The target was unconventional myosin-Id-like, from Percomorphaceae.

Target sequence: MWRKQVRDCPQTSATFIRVSKELKNRDEYNQVLFSGFCRKVNRFNKSTDRGLLITDKCVYKLEPKKQFKVLKRLPLDDLTGLSVTSGADQMVALHTTSQDDVLLCLQRGELCSNQDRVGELVGALVDHFTRLRNVPFPVKVCPLAVQLHMRGKPKSVSVESKPGQNNADFKKSRDGFILLVPAN

Starting binder sequence: MRRRRLIVNITFDDKVVRIEPKYPDGDDDKVVFLIYDKDGTLLSTITVDTKDVREVFRRLLREIRRLRR

Predicted complex (target, then binder):
Amino acid sequence: MWRKQVRDCPQTSATFIRVSKELKNRDEYNQVLFSGFCRKVNRFNKSTDRGLLITDKCVYKLEPKKQFKVLKRLPLDDLTGLSVTSGADQMVALHTTSQDDVLLCLQRGELCSNQDRVGELVGALVDHFTRLRNVPFPVKVCPLAVQLHMRGKPKSVSVESKPGQNNADFKKSRDGFILLVPAN
Amino acid sequence: MRRRRLIVNITFDDKVVRIEPKYPDGDDDKVVFLIYDKDGTLLSTITVDTKDVREVFRRLLREIRRLRR
Repeated sequence: MWRKQVRDCPQTSATFIRVSKELKNRDEYNQVLFSGFCRKVNRFNKSTDRGLLITDKCVYKLEPKKQFKVLKRLPLDDLTGLSVTSGADQMVALHTTSQDDVLLCLQRGELCSNQDRVGELVGALVDHFTRLRNVPFPVKVCPLAVQLHMRGKPKSVSVESKPGQNNADFKKSRDGFILLVPAN
Repeated sequence: MRRRRLIVNITFDDKVVRIEPKYPDGDDDKVVFLIYDKDGTLLSTITVDTKDVREVFRRLLREIRRLRR
């Protein structure tokens, strides 16, 4: 029986497919829950593009500029819930047991013609945890800002729509970050 | 043969909206979201087919966005 699969990463690279297959062999995952591109803020407060691959075993962050080299692997079991905004910014915070949460902004994939990838991500995770693992997976919807922990420290990340902004970028603020998104 | 439920645990800023999922009798493939303002006024009702969980949250978030515009 075919499992329904959340849409694969927009297909522009045979390298992504190869890395995904290598990870399947290494980590023995059975299902891809979500794949795509995102922006993330690094430890130097710079926003960078990443490949995102979420399987039934792990969350992987991949470096597109280095042939999708695996930069980070997080066991899926470490996820405790997620936070999103009510806006169209596509910001997602994945909460973890270690209080070192994953902060992302999902980029819309032009190759997919998909209008809203946040719903796809949330749905894939809620389905996996509640139906396959029989565990609730809390979803917080925040009006303007999400709360999370980075390296054990609480952070607040708000969203600001800015004319002239070309890409979604995280800007350091006193208590966390401001996600600057293009004005629609 | 286990029964499967889409368990929705949603928290909102209580200044704007509160969401209450309901599960209609006799239809295990539906969820009804009742969306209230903070004063208890019903703003919207969404019935969603849970067979495609991506659509559940896509529709819910889109309706929240519409109500907040």

All structures and outcomes were computed rather than measured, so each verdict on binding is a prediction drawn from a modelled interface.

## Step 1: K51Y and L61R

The starting binder served as the first reference. K51Y changed a loop residue without steady target contact, and L61R a helix residue packed against target Val141. The variant was a poorer predicted binder and could not be placed reliably on the target. A charge at a hydrophobic contact was the likelier cause, though neither replacement was tested alone.

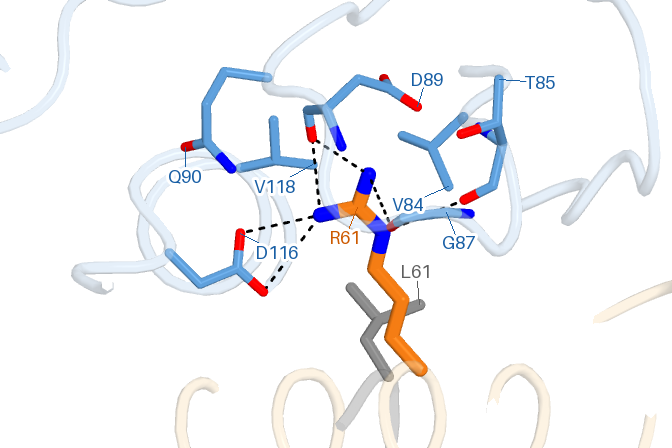
L61R near target Val84 and Val118, with the old side chain gray, the new one orange and target residues blue. The close-ups each come from a single predicted structure, whose polar contacts are dashed; some don't hold up in repeat predictions, and the text doesn't count them.

## Step 2: T11W and F57K

T11W altered a strand residue whose backbone hydrogen-bonded to target Val139 and Val141. F57K removed a ring lying against Gly119, Val122, Gly123 and Val126 of the target helix. The result was a far poorer predicted binder with no dependable pose. Glycines leave room on a helix for a flat ring, and charged lysine probably filled that space badly.

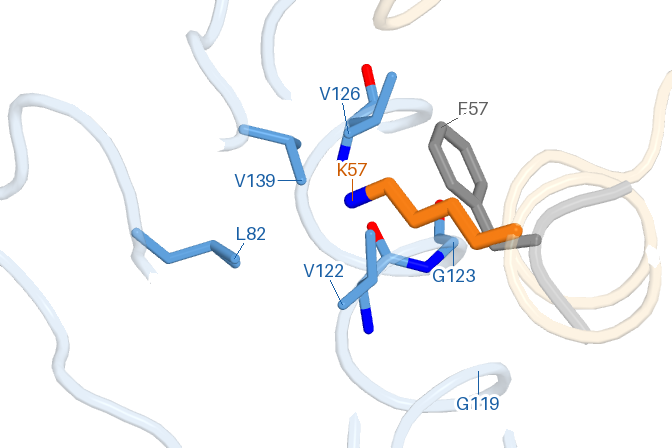
F57K overlaid on the reference pose, beside target Gly119, Val122, Gly123 and Val126.

## Step 3: L61T and R68N

In the binder helix, L61T shortened the side chain touching target Val141, while R68N replaced a hydrogen-bond partner of target Ser86. Together they made a far poorer predicted binder, whose placement was uncertain. Threonine, smaller than leucine and less suited to helices, may have left the hydrophobic contact unfilled.

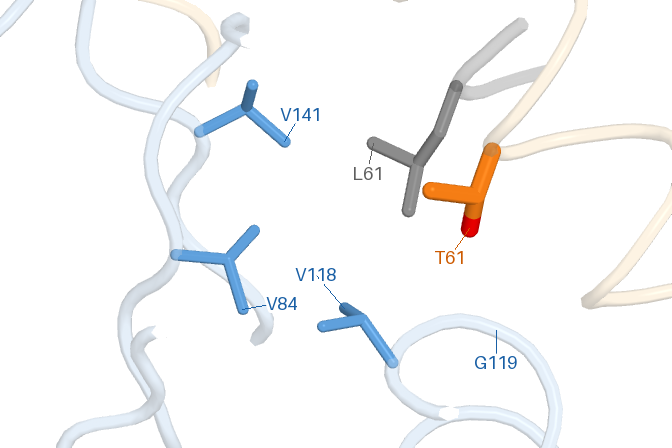
L61T with target Val84, Val118 and Val141.

## Step 4: L6E, I7V and I10L

L6E, I7V and I10L lay in and just before the binder's first strand. Leu6 had grazed target Val126 and Thr130, Ile7 had rested on Thr130, and Ile10 had brushed target Val139 and Val141. This was a far poorer predicted binder. No clear pose emerged, so contacts could not show which replacement mattered.

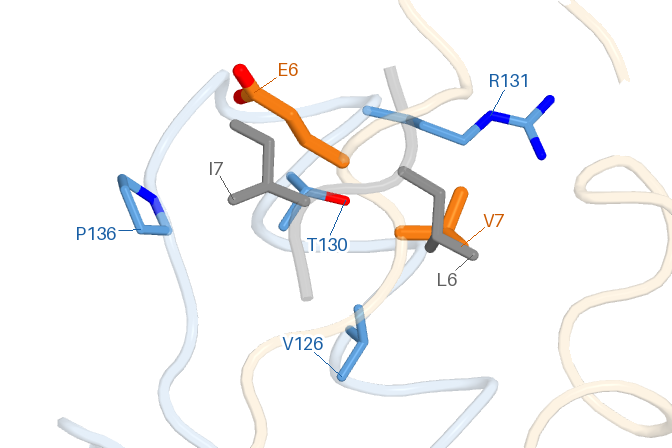
L6E and I7V overlaid on the reference pose, near target Val126, Thr130 and Pro136.

## Step 5: R65S and R68K

R65S and R68K replaced two arginines of the binder helix. Arg65 had lain against target Gly87 and Ala88, hydrogen-bonding to the Gly87 backbone, and Arg68 had bonded to target Ser86. A far poorer predicted binder resulted, without a settled pose. Losing both arginines may have loosened the hold on this target loop.

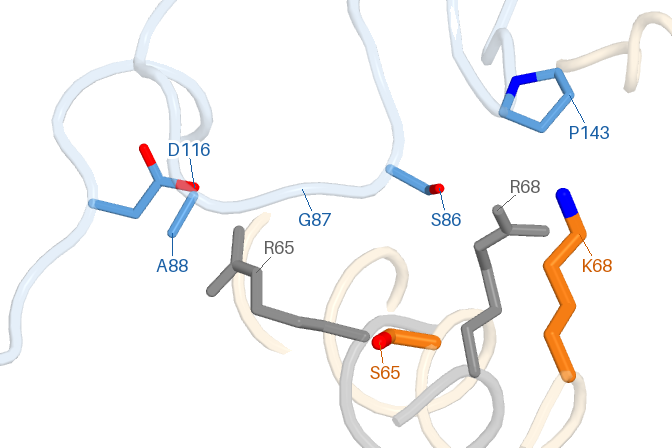
R65S and R68K beside target Ser86, Gly87 and Ala88.

## Step 6: R4E and R58V

R4E reversed a positive loop charge near target Arg131, and R58V removed the binder helix's salt bridge to target Glu120. The pair gave a poorer predicted binder. Binder Glu4 only skimmed target Arg131 and Asn134, while Val58 met target Gly119. Relief of the repulsion apparently did not offset the lost bridge or valine's low helix preference.

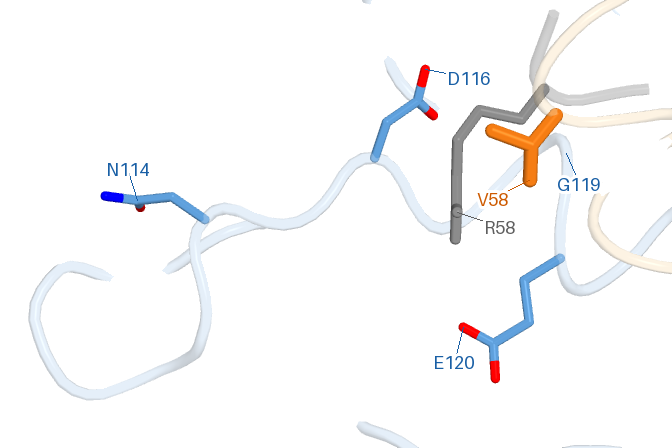
R58V near target Gly119 and Glu120.

## Step 7: V53P, R58T and R65N

Along the binder helix, V53P changed a contact with target Gly123 and Asp127, R58T the bridge to Glu120, and R65N the contact with Gly87 and Ala88. The variant was a better predicted binder and became the reference.

Binder Pro53 kept valine's partners, Thr58 grazed target Gly119 and Glu120, and Asn65 settled against target Ser86. Binder Leu6 also gained packing against target Asp127. The salt bridge was evidently dispensable here, but no single replacement could be credited.

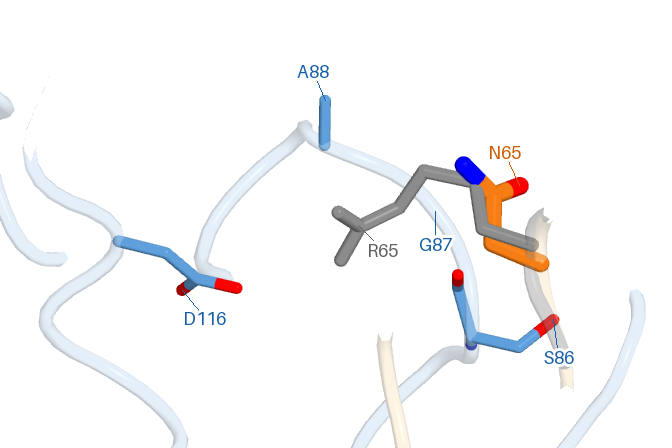
R65N beside target Ser86, Gly87 and Ala88.

## Step 8: L6I, D13W and P53G

L6I reshaped a loop contact with target Val126, Asp127 and Arg131. D13W replaced a loop residue that formed a salt bridge with target Lys140, bonded to the Val141 backbone and touched Cys142 and Pro143. P53G removed the ring against target Gly123 and Asp127. These produced a far poorer predicted binder with no reliable placement. Flexible glycine may have unsettled the helix, or tryptophan crowded the loop.

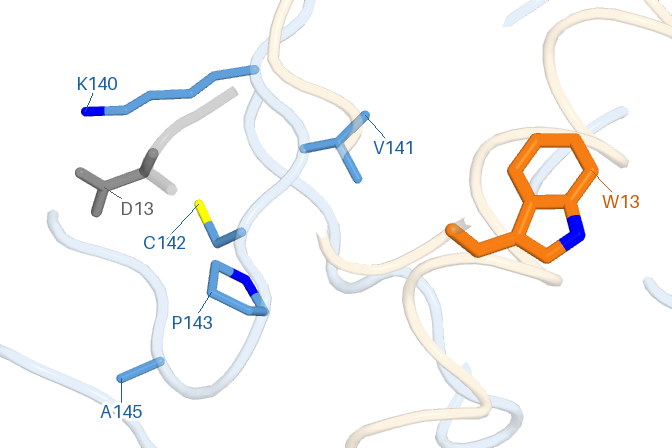
D13W overlaid on the reference pose, near target Lys140, Cys142 and Pro143.

## Step 9: I7Y and T11W

I7Y and T11W put large rings on the binder strand, whose backbone had bonded to target Thr130 at position 7 and to Val139 and Val141 at position 11. The design was a far poorer predicted binder. Binder Tyr7 leaned on target Thr130 without the hydrogen bond, Trp11 kept only the Val141 bond, and Leu6 lost target Asp127. The added bulk probably disturbed the strand pairing.

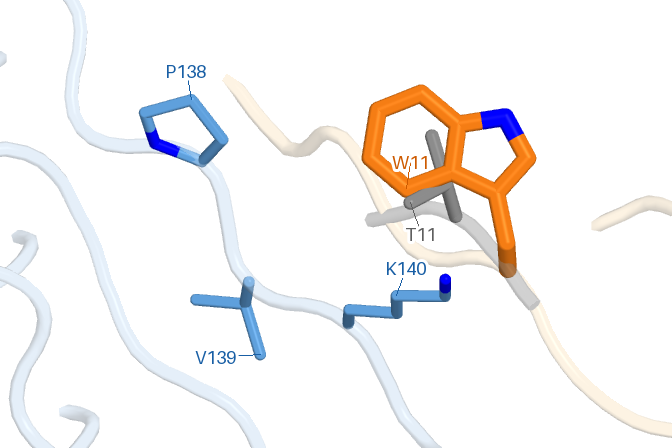
T11W beside target Pro138, Val139 and Lys140.

## Step 10: V8A and K22A

V8A trimmed a binder strand residue and K22A a loop residue, neither in steady contact with the target. A better predicted binder emerged, and both replacements entered the reference.

Binder Ala8 now touched target Val126, while Ala22 still had no steady partner. Binder Leu61 reached target Val118, and Ile64 and Arg68 reached target Val141, although Leu6 lost its packing. A smaller residue at position 8 may have let strand and helix seat more closely, but its effect was not isolated.

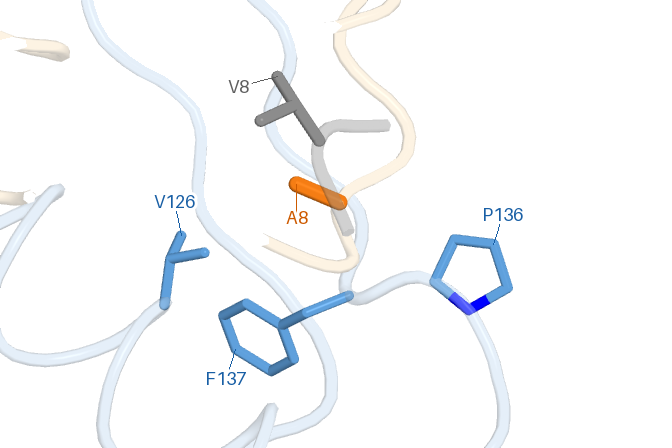
V8A with target Val126, Pro136 and Phe137.

## Step 11: F12N and R54L

F12N removed a strand ring resting on target Val141. R54L replaced a helix arginine that touched target Arg7, Glu120 and Ala124 and hydrogen-bonded to the Leu33 backbone. The variant proved a far poorer predicted binder. Binder Asn12 scarcely reached Val141, and Leu54 lay against target Glu120 and Gly123. Losing the ring and the hydrogen bond likely outweighed any relief of repulsion from target Arg7.

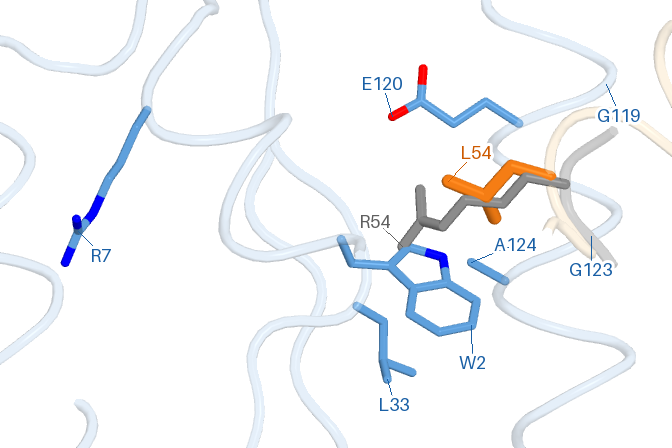
R54L among target Arg7, Leu33, Glu120 and Gly123.

## Step 12: I10F, T58D and I64R

I10F enlarged a strand residue that brushed target Val139 and Val141. In the helix, T58D changed a light contact with target Gly119 and Glu120, and I64R a packing contact with Val141. The outcome was a far poorer predicted binder, lacking a trustworthy pose. Crowding by the ring, repulsion between aspartate and Glu120, and a charge against Val141 were all plausible causes.

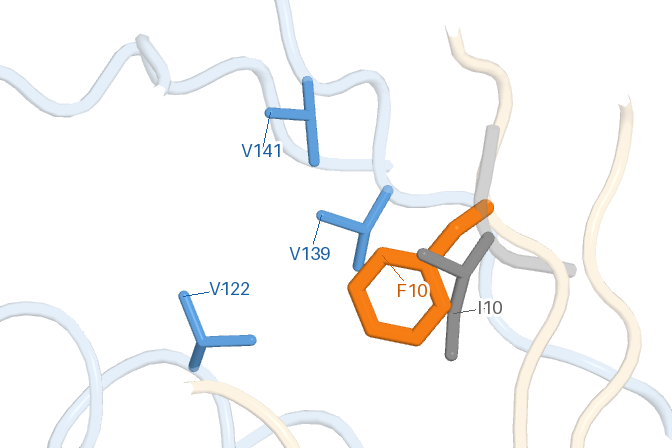
I10F near target Val122, Val139 and Val141.

## Step 13: D13G and R68E

D13G removed a loop side chain that by now only grazed target Val141 and Pro143. R68E reversed the charge of a helix residue that touched target Pro143 and hydrogen-bonded to Ser86 and the backbone of Val141 and Cys142. This variant was a better predicted binder and took over as the reference.

Binder Glu68 retained the Ser86 bond and Pro143 contact, while Gly13 hardly touched Val141. Binder Leu6 regained target Val126 and Asp127, and Leu61 added target Val84. This wider packing may have more than repaid the lost backbone bonds.

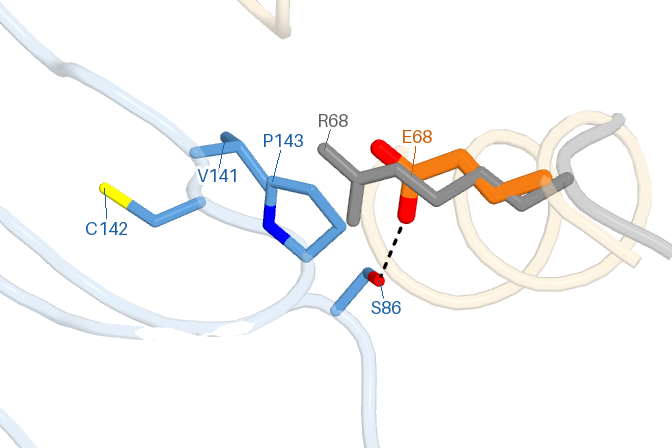
R68E with target Ser86, Val141, Cys142 and Pro143.

## Step 14: L6S, A8I and N65Y

L6S shortened the loop residue against target Val126 and Asp127, A8I enlarged the strand residue against Val126, and N65Y enlarged the helix residue against target Ser86. They yielded a far poorer predicted binder whose pose was unresolved. Crowding at binder position 8 would fit the earlier gain with alanine, though either other replacement could have contributed.

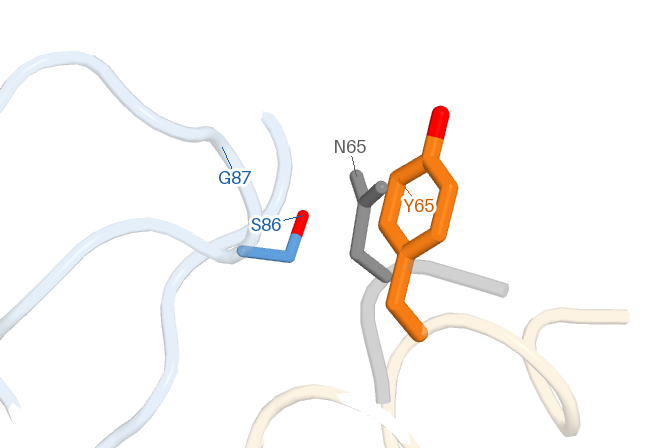
N65Y beside target Ser86 and Gly87.

## Step 15: I7M, T11Y and L61T

I7M changed a strand residue that touched target Thr130, Val135 and Pro136 and paired with the Phe137 backbone. T11Y altered the partner of target Val139 and Val141, and L61T the leucine among target Val84, Val118 and Val141. The combination was a far poorer predicted binder and could not be confidently positioned. As before, a ring at position 11 or a polar residue at 61 was a likely liability.

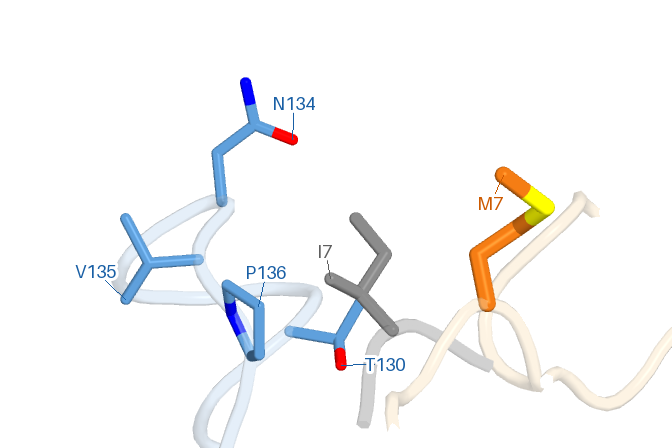
I7M near target Thr130, Val135 and Pro136.

## Step 16: L6F and I10Y

L6F and I10Y introduced rings where binder Leu6 had met target Val126 and Asp127, and Ile10 had lightly touched target Val139 and Val141. The resulting design was a far poorer predicted binder, with no well-defined pose. Both aromatic replacements at position 10 had accompanied large losses, suggesting limited room there.

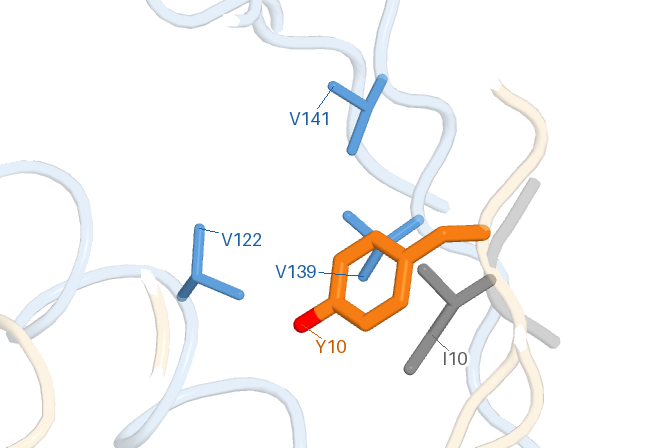
I10Y with target Val122, Val139 and Val141.

## Step 17: A8R, N9I and F57H

A8R replaced the alanine against target Val126, N9I a strand residue paired with the backbone of target Phe137 and Val139, and F57H the ring on the target helix. This gave a far poorer predicted binder of uncertain placement. Arginine and histidine probably brought too much polarity to the surface around target Val126.

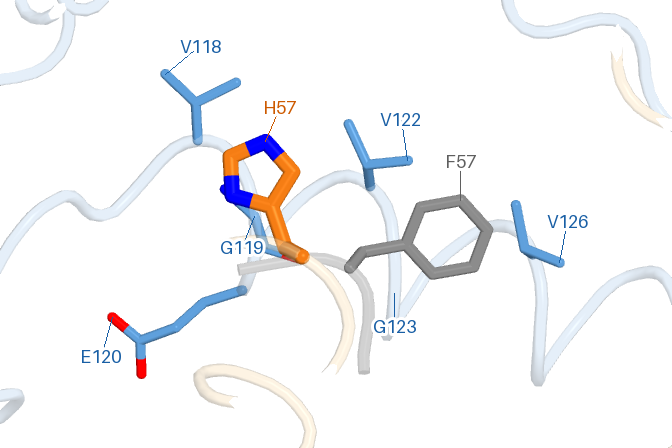
F57H overlaid on the reference pose, against target Gly119, Val122, Gly123 and Val126.

## The final design and the target's preferences

The best design was the reference from step 13, carrying V8A, D13G, K22A, V53P, R58T, R65N and R68E. It was a far better predicted binder than the start, with a confidently modelled interface.

Final sequence: MRRRRLIANITFGDKVVRIEPAYPDGDDDKVVFLIYDKDGTLLSTITVDTKDPREVFTRLLREINRLER

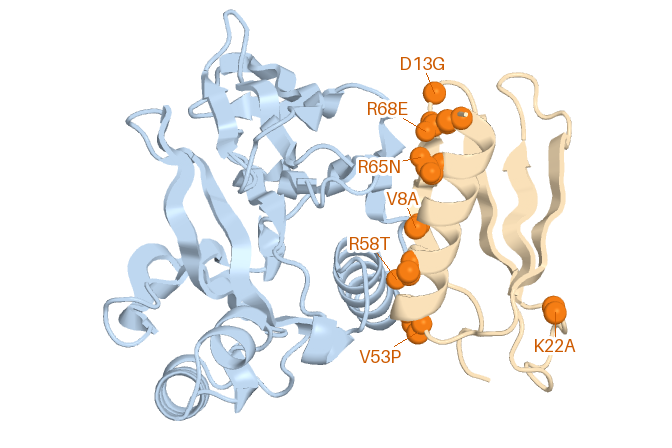
The final complex, with the target pale blue, the binder pale orange and side chains differing from the start as orange spheres.

Because replacements always came in groups, preferences at single positions remained inferences. The predictions favored a binder strand paired through positions 7, 9 and 11 with the backbone of target Phe137, Val139 and Val141, supported by leucine at 6, a small residue at 8 and phenylalanine at 12.

On the binder helix, they favored nonpolar packing: Pro53 and Phe57 on the target helix, Leu61 among target Val84, Val118 and Val141, and Ile64 against Val141. Polar residues suited the edges, with binder Arg54 bonding to the target Leu33 backbone, and Asn65 and Glu68 meeting target Ser86. The predictions disfavored designs with aromatic rings at binder positions 10 or 11, bulk at 8, or polar or charged side chains at 6, 12, 57, 61 or 64.